# Substitutions in a minibinder against a putative restriction endonuclease domain-containing protein

The target was a putative restriction endonuclease domain-containing protein from Cyanobacteriota.

Target sequence: MITTPLTSQLTFEKFLSQLPDEEGYYELVNGEIIRKLPTRRHEDLADFILRQFDKEVERLQLNYRVSGRIVIKTETAQGQEQGRHPDITVVDKTLWEAQPTAYSALLEPPQLVVEIVSTNWEDDYLDKLEEYQRLGIPEYWIVDYLAVASRSYLGNPKLLTVFVCVLDENKTYQMNRYQGSDTPDGTLRERIISPTFPEFALTVEELLTH

Starting binder sequence: LSKEMQLFIDFVEEIKELFRAQGADPGSIDKLNGHLKFFFNSYGITPSDEMQKLAEGLREVVAELIKENQ

Structure prediction before any mutation:
């Protein structure tokens, strides 16, 4: 047995109880509270995607709530509790409304989450993908609007990319890659296909250049 | 060479560059395995014996980088 000093490790429950009063987005990552500091461009894109999803919910009368203010309990492969704050979360509305006085946090998988990639792109591509897959989230979007991931994932030259990861029957994500072009005539016309929003009709370029 | 093998060779070289630039620690092996999983899944590739051999070589490179940082 090794007796080594350990830093304090927050559980998800303690994380929720210790959230700072200051406005902001907070995550529990490997036992520590981390504040997310998104840029204005990141926030504008998040707001736009949220509005597009909310329009689909309203237009098709789907039973979802779309929010950027939900924290999700996940776990690493080693069973360490995490608290992730996706940029957008789509959750069953009946489930959400059944406990109106509970914190804005989920212990169960939402229907769809979106992560807009920042400089720490490996989090979205590797760590969060594995955690969301383990939790059983049916649909996960990685939105690489800055083309920051490796050229092996984004192409050479790199393109603006959205991955739509869809959980199969074996709880494994099947990935669909949608790419934009920065050509002036908008020749790249791939439309993003979402099982959650089957009539979603935007191209990567329309999504990422608005 | 097949298009898939060329893509994988380019991936292997890029991942070597990534770990050489950022350094490596014992957690880097898990990160490397994550990159391998993402690559094969995102392209829909079933790894061949040759690809597995290259992947093992890549693990050896990362293991050596971990030793250098001790």
């Amino acid at each position: 047995m090794i007796t080594t000093p350990l830093t304090s490790q927050l559980t998800f429950e303690k994380f929720l109880s210790q959230l700072p009063d200051e406005e902001g987005y907070y995550e529990l990552v490997n036992g520590e509270i981390i504040r997310k500091l998104p840029t204005r461009r990141h926030e504008d894109l998040a707001d736009f995607i949220l509005r597009q999803f909310d329009k689909e919910v309203e237009r098709l009368q789907l039973n979802y709530r779309v929010s950027g203010r939900i924290v999700i309990k996940t776990e690493t492969a080693q069973g360490q509790e995490q608290g992730r704050h996706p940029d957008i979360t789509v959750v069953d509305k009946t489930l959400w409304e059944a406990q109106p006085t509970a914190y804005s946090a989920l212990l169960e998988p939402p229907q769809l989450v979106v992560e807009i990639v920042s400089t720490n792109w490996e989090d979205d591509y590797l760590d969060k993908l594995e955690e969301y897959q383990r939790l059983g989230i049916p649909e996960y979007w990685i939105v690489d609007y800055l083309a920051v991931a490796s050229r092996s994932y984004l192409g050479n030259p790199k393109l603006l990319t959205v991955f739509v990861c869809v959980l199969d029957e074996n709880k494994t994500y099947q990935m669909n890659r949608y790419q934009g072009s920065d050509t002036p005539d908008g020749t790249l016309r791939e439309r993003i296909i979402s099982p959650t929003f089957p009539e979603f009709a935007l191209t990567v370029e329309e999504l990422l250049t608005h | 060479l097949s298009k898939e093998m060329q893509l994988f060779i380019d991936f292997v070289e890029e991942i070597k560059e990534l770990f050489r630039a950022q350094g490596a620690d014992p957690g880097s092996i898990d990160k490397l395995n994550g990159h391998l999983k993402f690559f094969f899944n995102s392209y829909g590739i079933t790894p061949s014996d040759e690809m597995q051999k290259l992947a093992e070589g890549l693990r050896e490179v990362v293991a050596e980088l971990i030793k250098e940082n001790q």

All structures and outcomes described here came from computation, and none was measured experimentally.

1. Tyr43→Leu, in the binder's second helix, ranked worse than the starting design, which remained the incumbent. Tyrosine had hydrogen-bonded to the backbone of target Ser152 and rested against that residue and Arg177. Leucine, shorter and without a hydroxyl, made no lasting contact, probably for lack of reach.

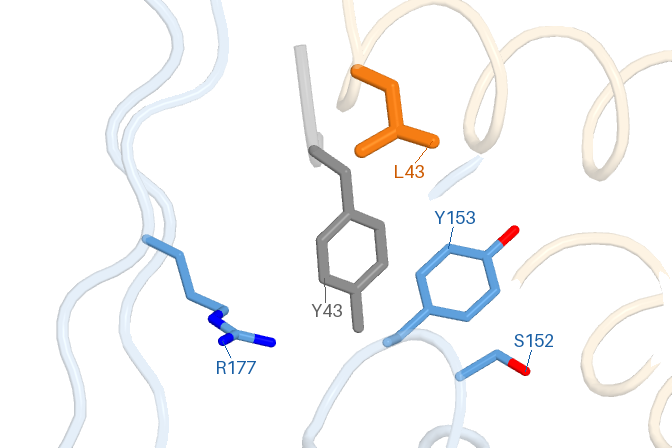
Tyr43→Leu beside target Ser152, Tyr153 and Arg177, with the old side chain gray, the new one orange and target residues blue. Here and below, any dashes link polar atoms that lie close in one sampled model; the text goes by what most predictions agree on, which may be fewer bonds.

2. With Phe38→Val, also in the second helix, computed binding went down sharply. The ring had nestled among target Tyr125, Leu129, Tyr153, Phe163 and Met175. The valine candidate could not be placed reliably on the target, suggesting that this hydrophobic pocket needed a larger occupant.

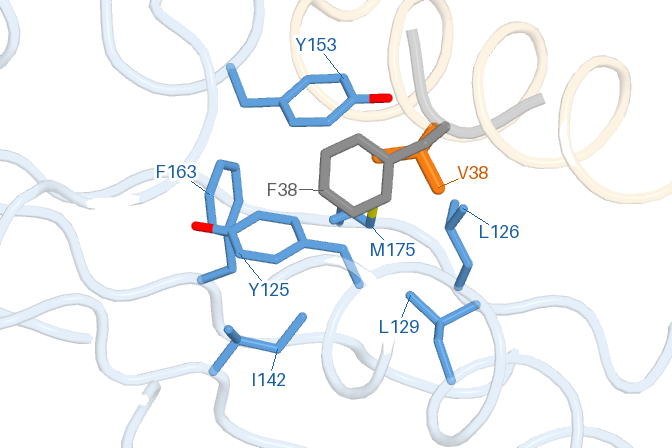
Phe38→Val among target Tyr125, Leu129, Tyr153, Phe163 and Met175.

3. Glu17→Asp, in the first helix, ranked far worse. Glutamate had formed a salt bridge with target Arg151, whereas aspartate, equally charged but one methylene shorter, gave no dependable model of the complex. Shorter reach or aspartate's poorer fit to helices may have been responsible.

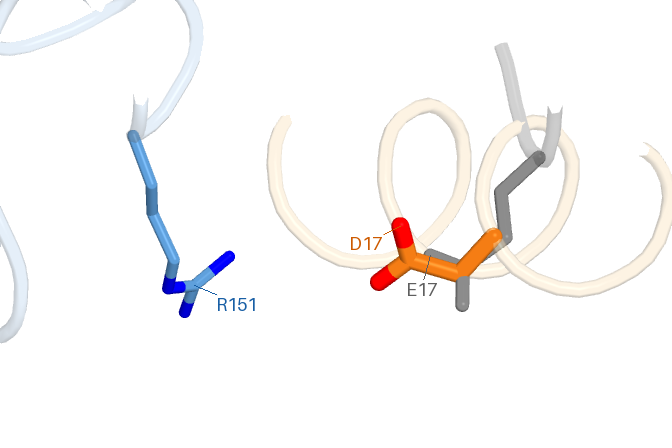
Glu17→Asp beside target Arg151.

4. Gly34→Lys, in the second helix, ranked far better and gave a new incumbent. Glycine had only grazed target Leu126, while lysine lay against it and formed salt bridges with Asp127 and Glu130. Binder Gln22 and Lys31 also gained polar contacts with target Glu122, although binder Glu17 lost its salt bridge. Adding a side chain probably covered bare target surface, and removing a flexible glycine may have steadied the helix.

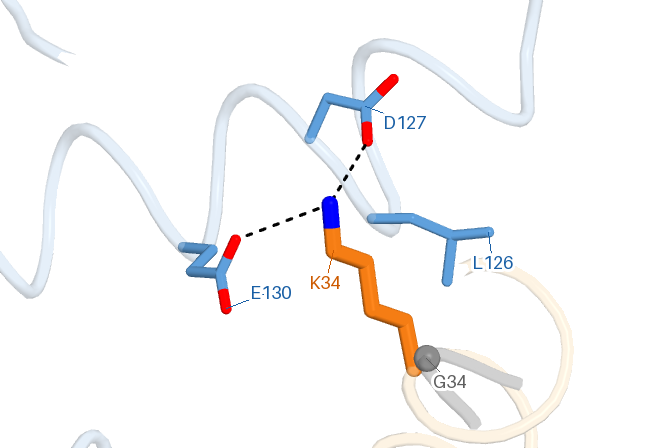
Gly34→Lys beside target Leu126, Asp127 and Glu130.

5. Phe11→Glu, in the first helix, was expected to hurt greatly. Phenylalanine had covered target Ser152 and Tyr153, and with glutamate the binder's placement became uncertain. A carboxylate is costly to remove from water and presumably made a poor replacement for the ring.

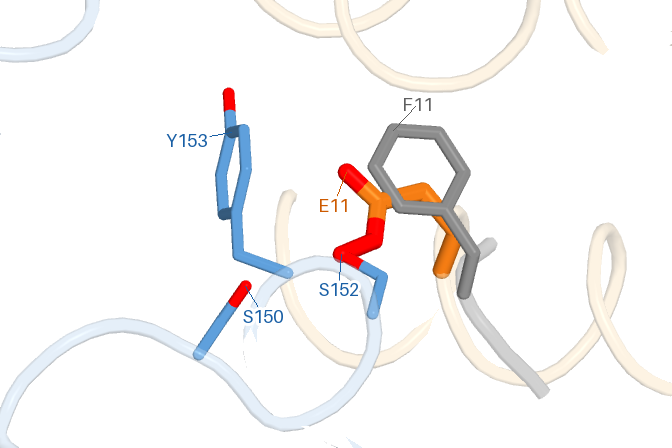
Phe11→Glu beside target Ser150, Ser152 and Tyr153.

6. The candidate carrying Phe39→Ile, in the second helix, ranked far worse. Isoleucine kept the contact with target Tyr153 and added Ser152, but binder Phe11 lost its packing against Tyr153, and binder His35 its backbone hydrogen bond to it. The β-branched side chain may have disturbed these neighbors.

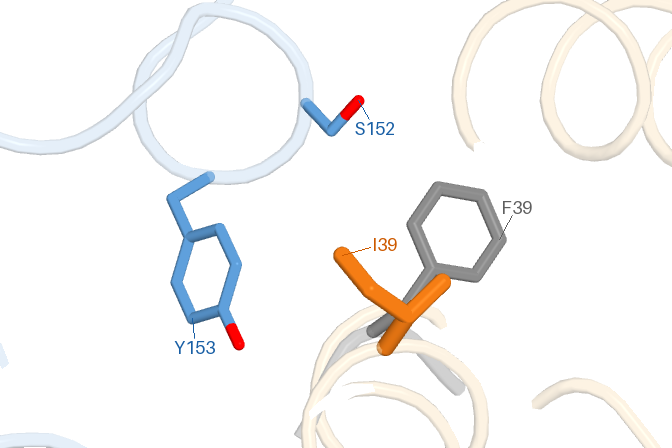
Phe39→Ile beside target Ser152 and Tyr153.

7. Ile15→Met, in the first helix, raised computed binding and was carried forward. Isoleucine had made no persistent contact, and methionine merely brushed target Ser150, too little to explain the gain. The salt bridge from binder Glu17 to target Arg151 returned, so the benefit may have been indirect.

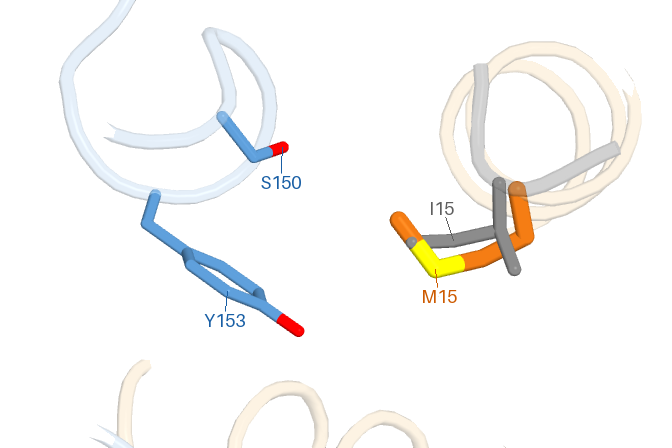
Ile15→Met near target Ser150 and Tyr153.

8. Lys37→Asn, in the second helix, left computed binding about unchanged, and the incumbent stood. Neither side chain engaged the target consistently, which probably explained why the charge was dispensable.

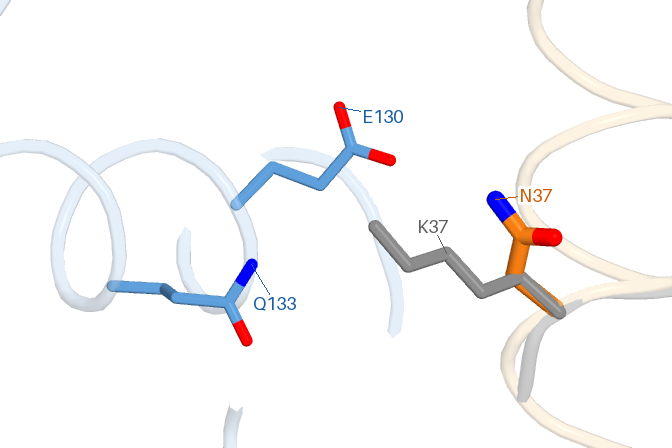
Lys37→Asn near target Glu130 and Gln133.

9. Glu14→Asn in the first helix and Ser42→Leu in the second together ranked better, and both entered the incumbent. Asparagine hydrogen-bonded to target Arg151 and Ser152 but gave up glutamate's packing, backbone bonds and bond to Ser150. Leucine exchanged serine's hydrogen bonds to target Arg177 for packing against Tyr153, Phe163 and Arg177. Elsewhere, binder Leu18 met target Trp121, and binder Tyr43 gained a hydrogen bond to target Arg177. Added hydrophobic burial was a plausible cause, but neither substitution was tested alone.

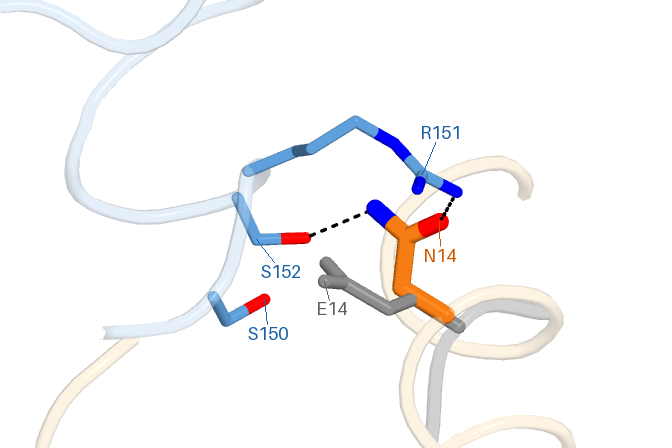
Glu14→Asn beside target Ser150, Arg151 and Ser152.

10. Phe38→Tyr lowered computed binding steeply. Tyrosine gained a hydrogen bond to target Glu130 and contact with Leu126, but lost phenylalanine's contacts with Tyr125 and Phe163. Accommodating the hydroxyl apparently shifted the ring away from part of its hydrophobic pocket.

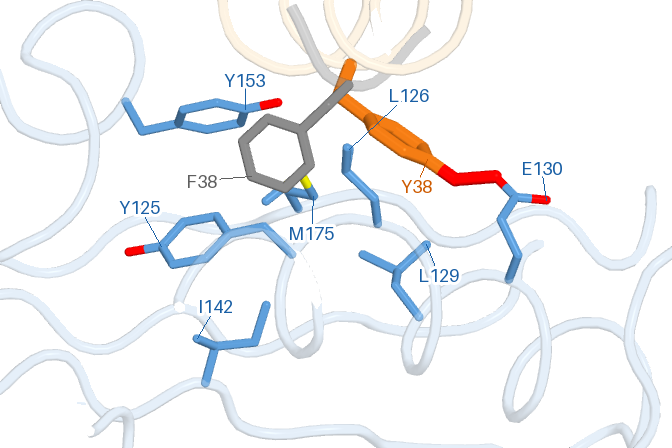
Phe38→Tyr among target Tyr125, Leu126, Leu129, Glu130, Tyr153 and Met175.

11. Lys34→Met ranked about level with the incumbent and was not kept. Methionine lay against target Leu126, Asp127 and Glu130 without lysine's salt bridges, while binder Lys31 switched its bridge from target Glu122 to Asp127. A positive charge at position 34 therefore seemed unnecessary.

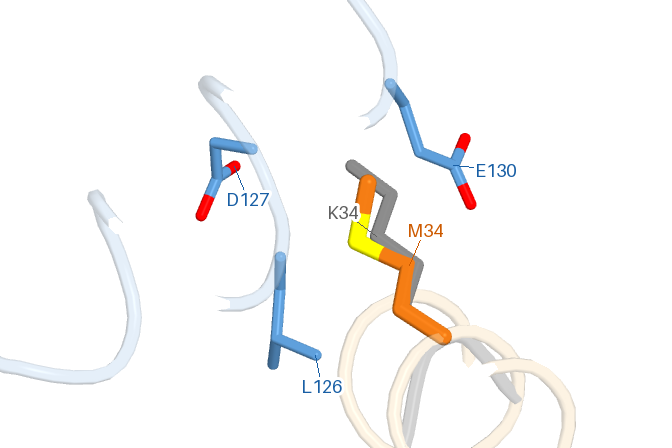
Lys34→Met beside target Leu126, Asp127 and Glu130.

12. Lys34→Ser was expected neither to help nor to hurt, so lysine stayed. Serine lost the salt bridges but still touched target Leu126 and hydrogen-bonded to Glu130. Since lysine, methionine and serine ranked alike, the earlier gain probably owed more to replacing glycine than to length or charge.

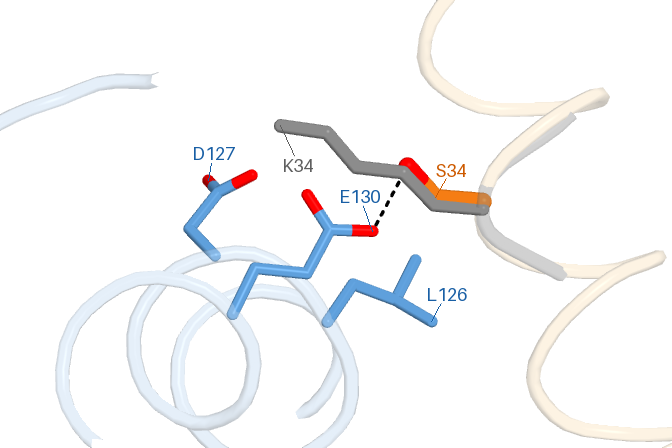
Lys34→Ser beside target Leu126, Asp127 and Glu130.

13. Gln22→Arg, in the first helix, ranked about the same and was set aside. A hydrogen bond to target Glu122 became a salt bridge, while binder Lys31 moved its own bridge from that glutamate to target Asp127. The charges seemed to change partners without net benefit.

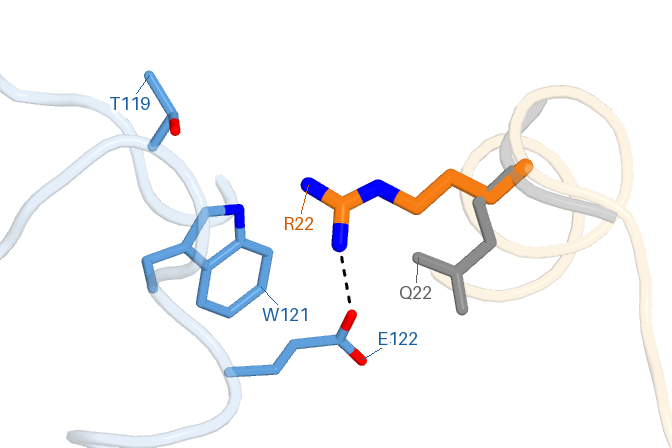
Gln22→Arg near target Thr119, Trp121 and Glu122.

14. Asn14→Glu, combined with Asn41→Thr in the second helix, made little difference to computed binding, and neither was retained. Glutamate recovered its broader contacts with target Ser150, Arg151 and Ser152 and formed a salt bridge with Arg151. Threonine stayed against target Met175 but lost asparagine's hydrogen bond to the Tyr173 backbone. The substitutions may have offset each other, or both may have been neutral.

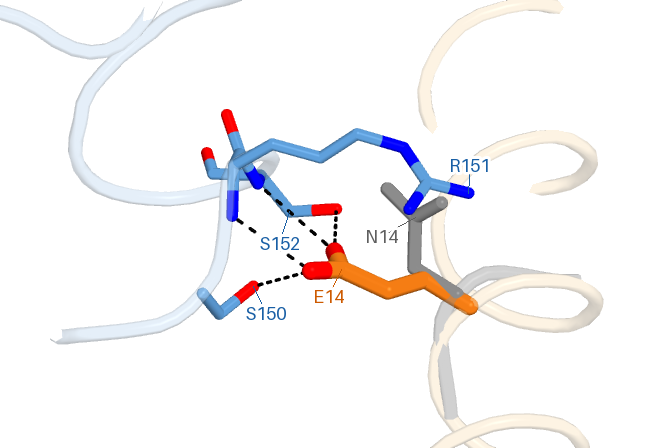
Asn14→Glu beside target Ser150, Arg151 and Ser152.

15. Phe38→Ile ranked worse. Isoleucine held on to target Leu129, Tyr153 and Met175 but no longer reached Tyr125 or Phe163, and binder Asn41 and Leu42 each lost some packing. Hydrophobicity alone appeared insufficient without the size and flat shape of the phenyl ring.

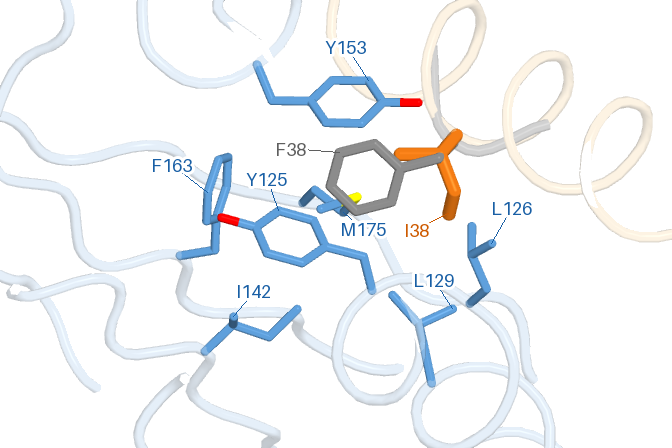
Phe38→Ile among target Tyr125, Leu129, Tyr153, Phe163 and Met175.

16. After Asn41→Met, computed binding stayed roughly where it was, and the incumbent was kept. Methionine replaced the hydrogen bond to the backbone of target Tyr173 with packing against Tyr173 and Leu129, and still touched Met175. The polar and nonpolar contacts appeared to be of similar value.

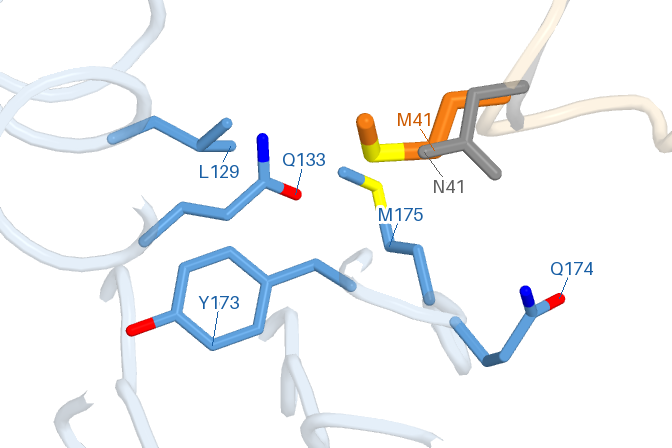
Asn41→Met beside target Leu129, Tyr173 and Met175.

The best design overall was candidate 9, which carried Glu14→Asn, Ile15→Met, Gly34→Lys and Ser42→Leu. It ranked far better than the starting design, and its interface was predicted with confidence.

Final binder sequence: LSKEMQLFIDFVENMKELFRAQGADPGSIDKLNKHLKFFFNLYGITPSDEMQKLAEGLREVVAELIKENQ

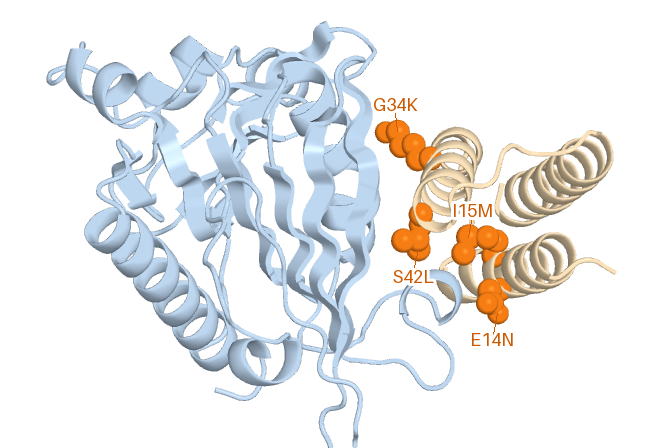
The final complex, with the target pale blue, the binder pale orange and side chains that differ from the start as orange spheres.

For this target, the predictions favored a hydrophobic center built on binder Phe38, seated among target Tyr125, Leu129, Tyr153, Phe163 and Met175. Aromatic residues were also preferred at binder positions 11, 39 and 43, near target Ser152 and Tyr153, although Phe39 had no direct contact in the final model. Methionine was favored at position 15, as was Leu42 in combination with Asn14.

Around this center, the preferred design paired binder Glu17 with target Arg151, while binder His35, never varied, hydrogen-bonded to target Glu122 and Tyr153. Binder position 34 did best with a side chain against target Leu126, whether lysine, methionine or serine, and positions 22, 37 and 41 tolerated the alternatives tried. The predictions argued against glycine at 34, valine, isoleucine or tyrosine at 38, glutamate at 11, aspartate at 17, isoleucine at 39 and leucine at 43.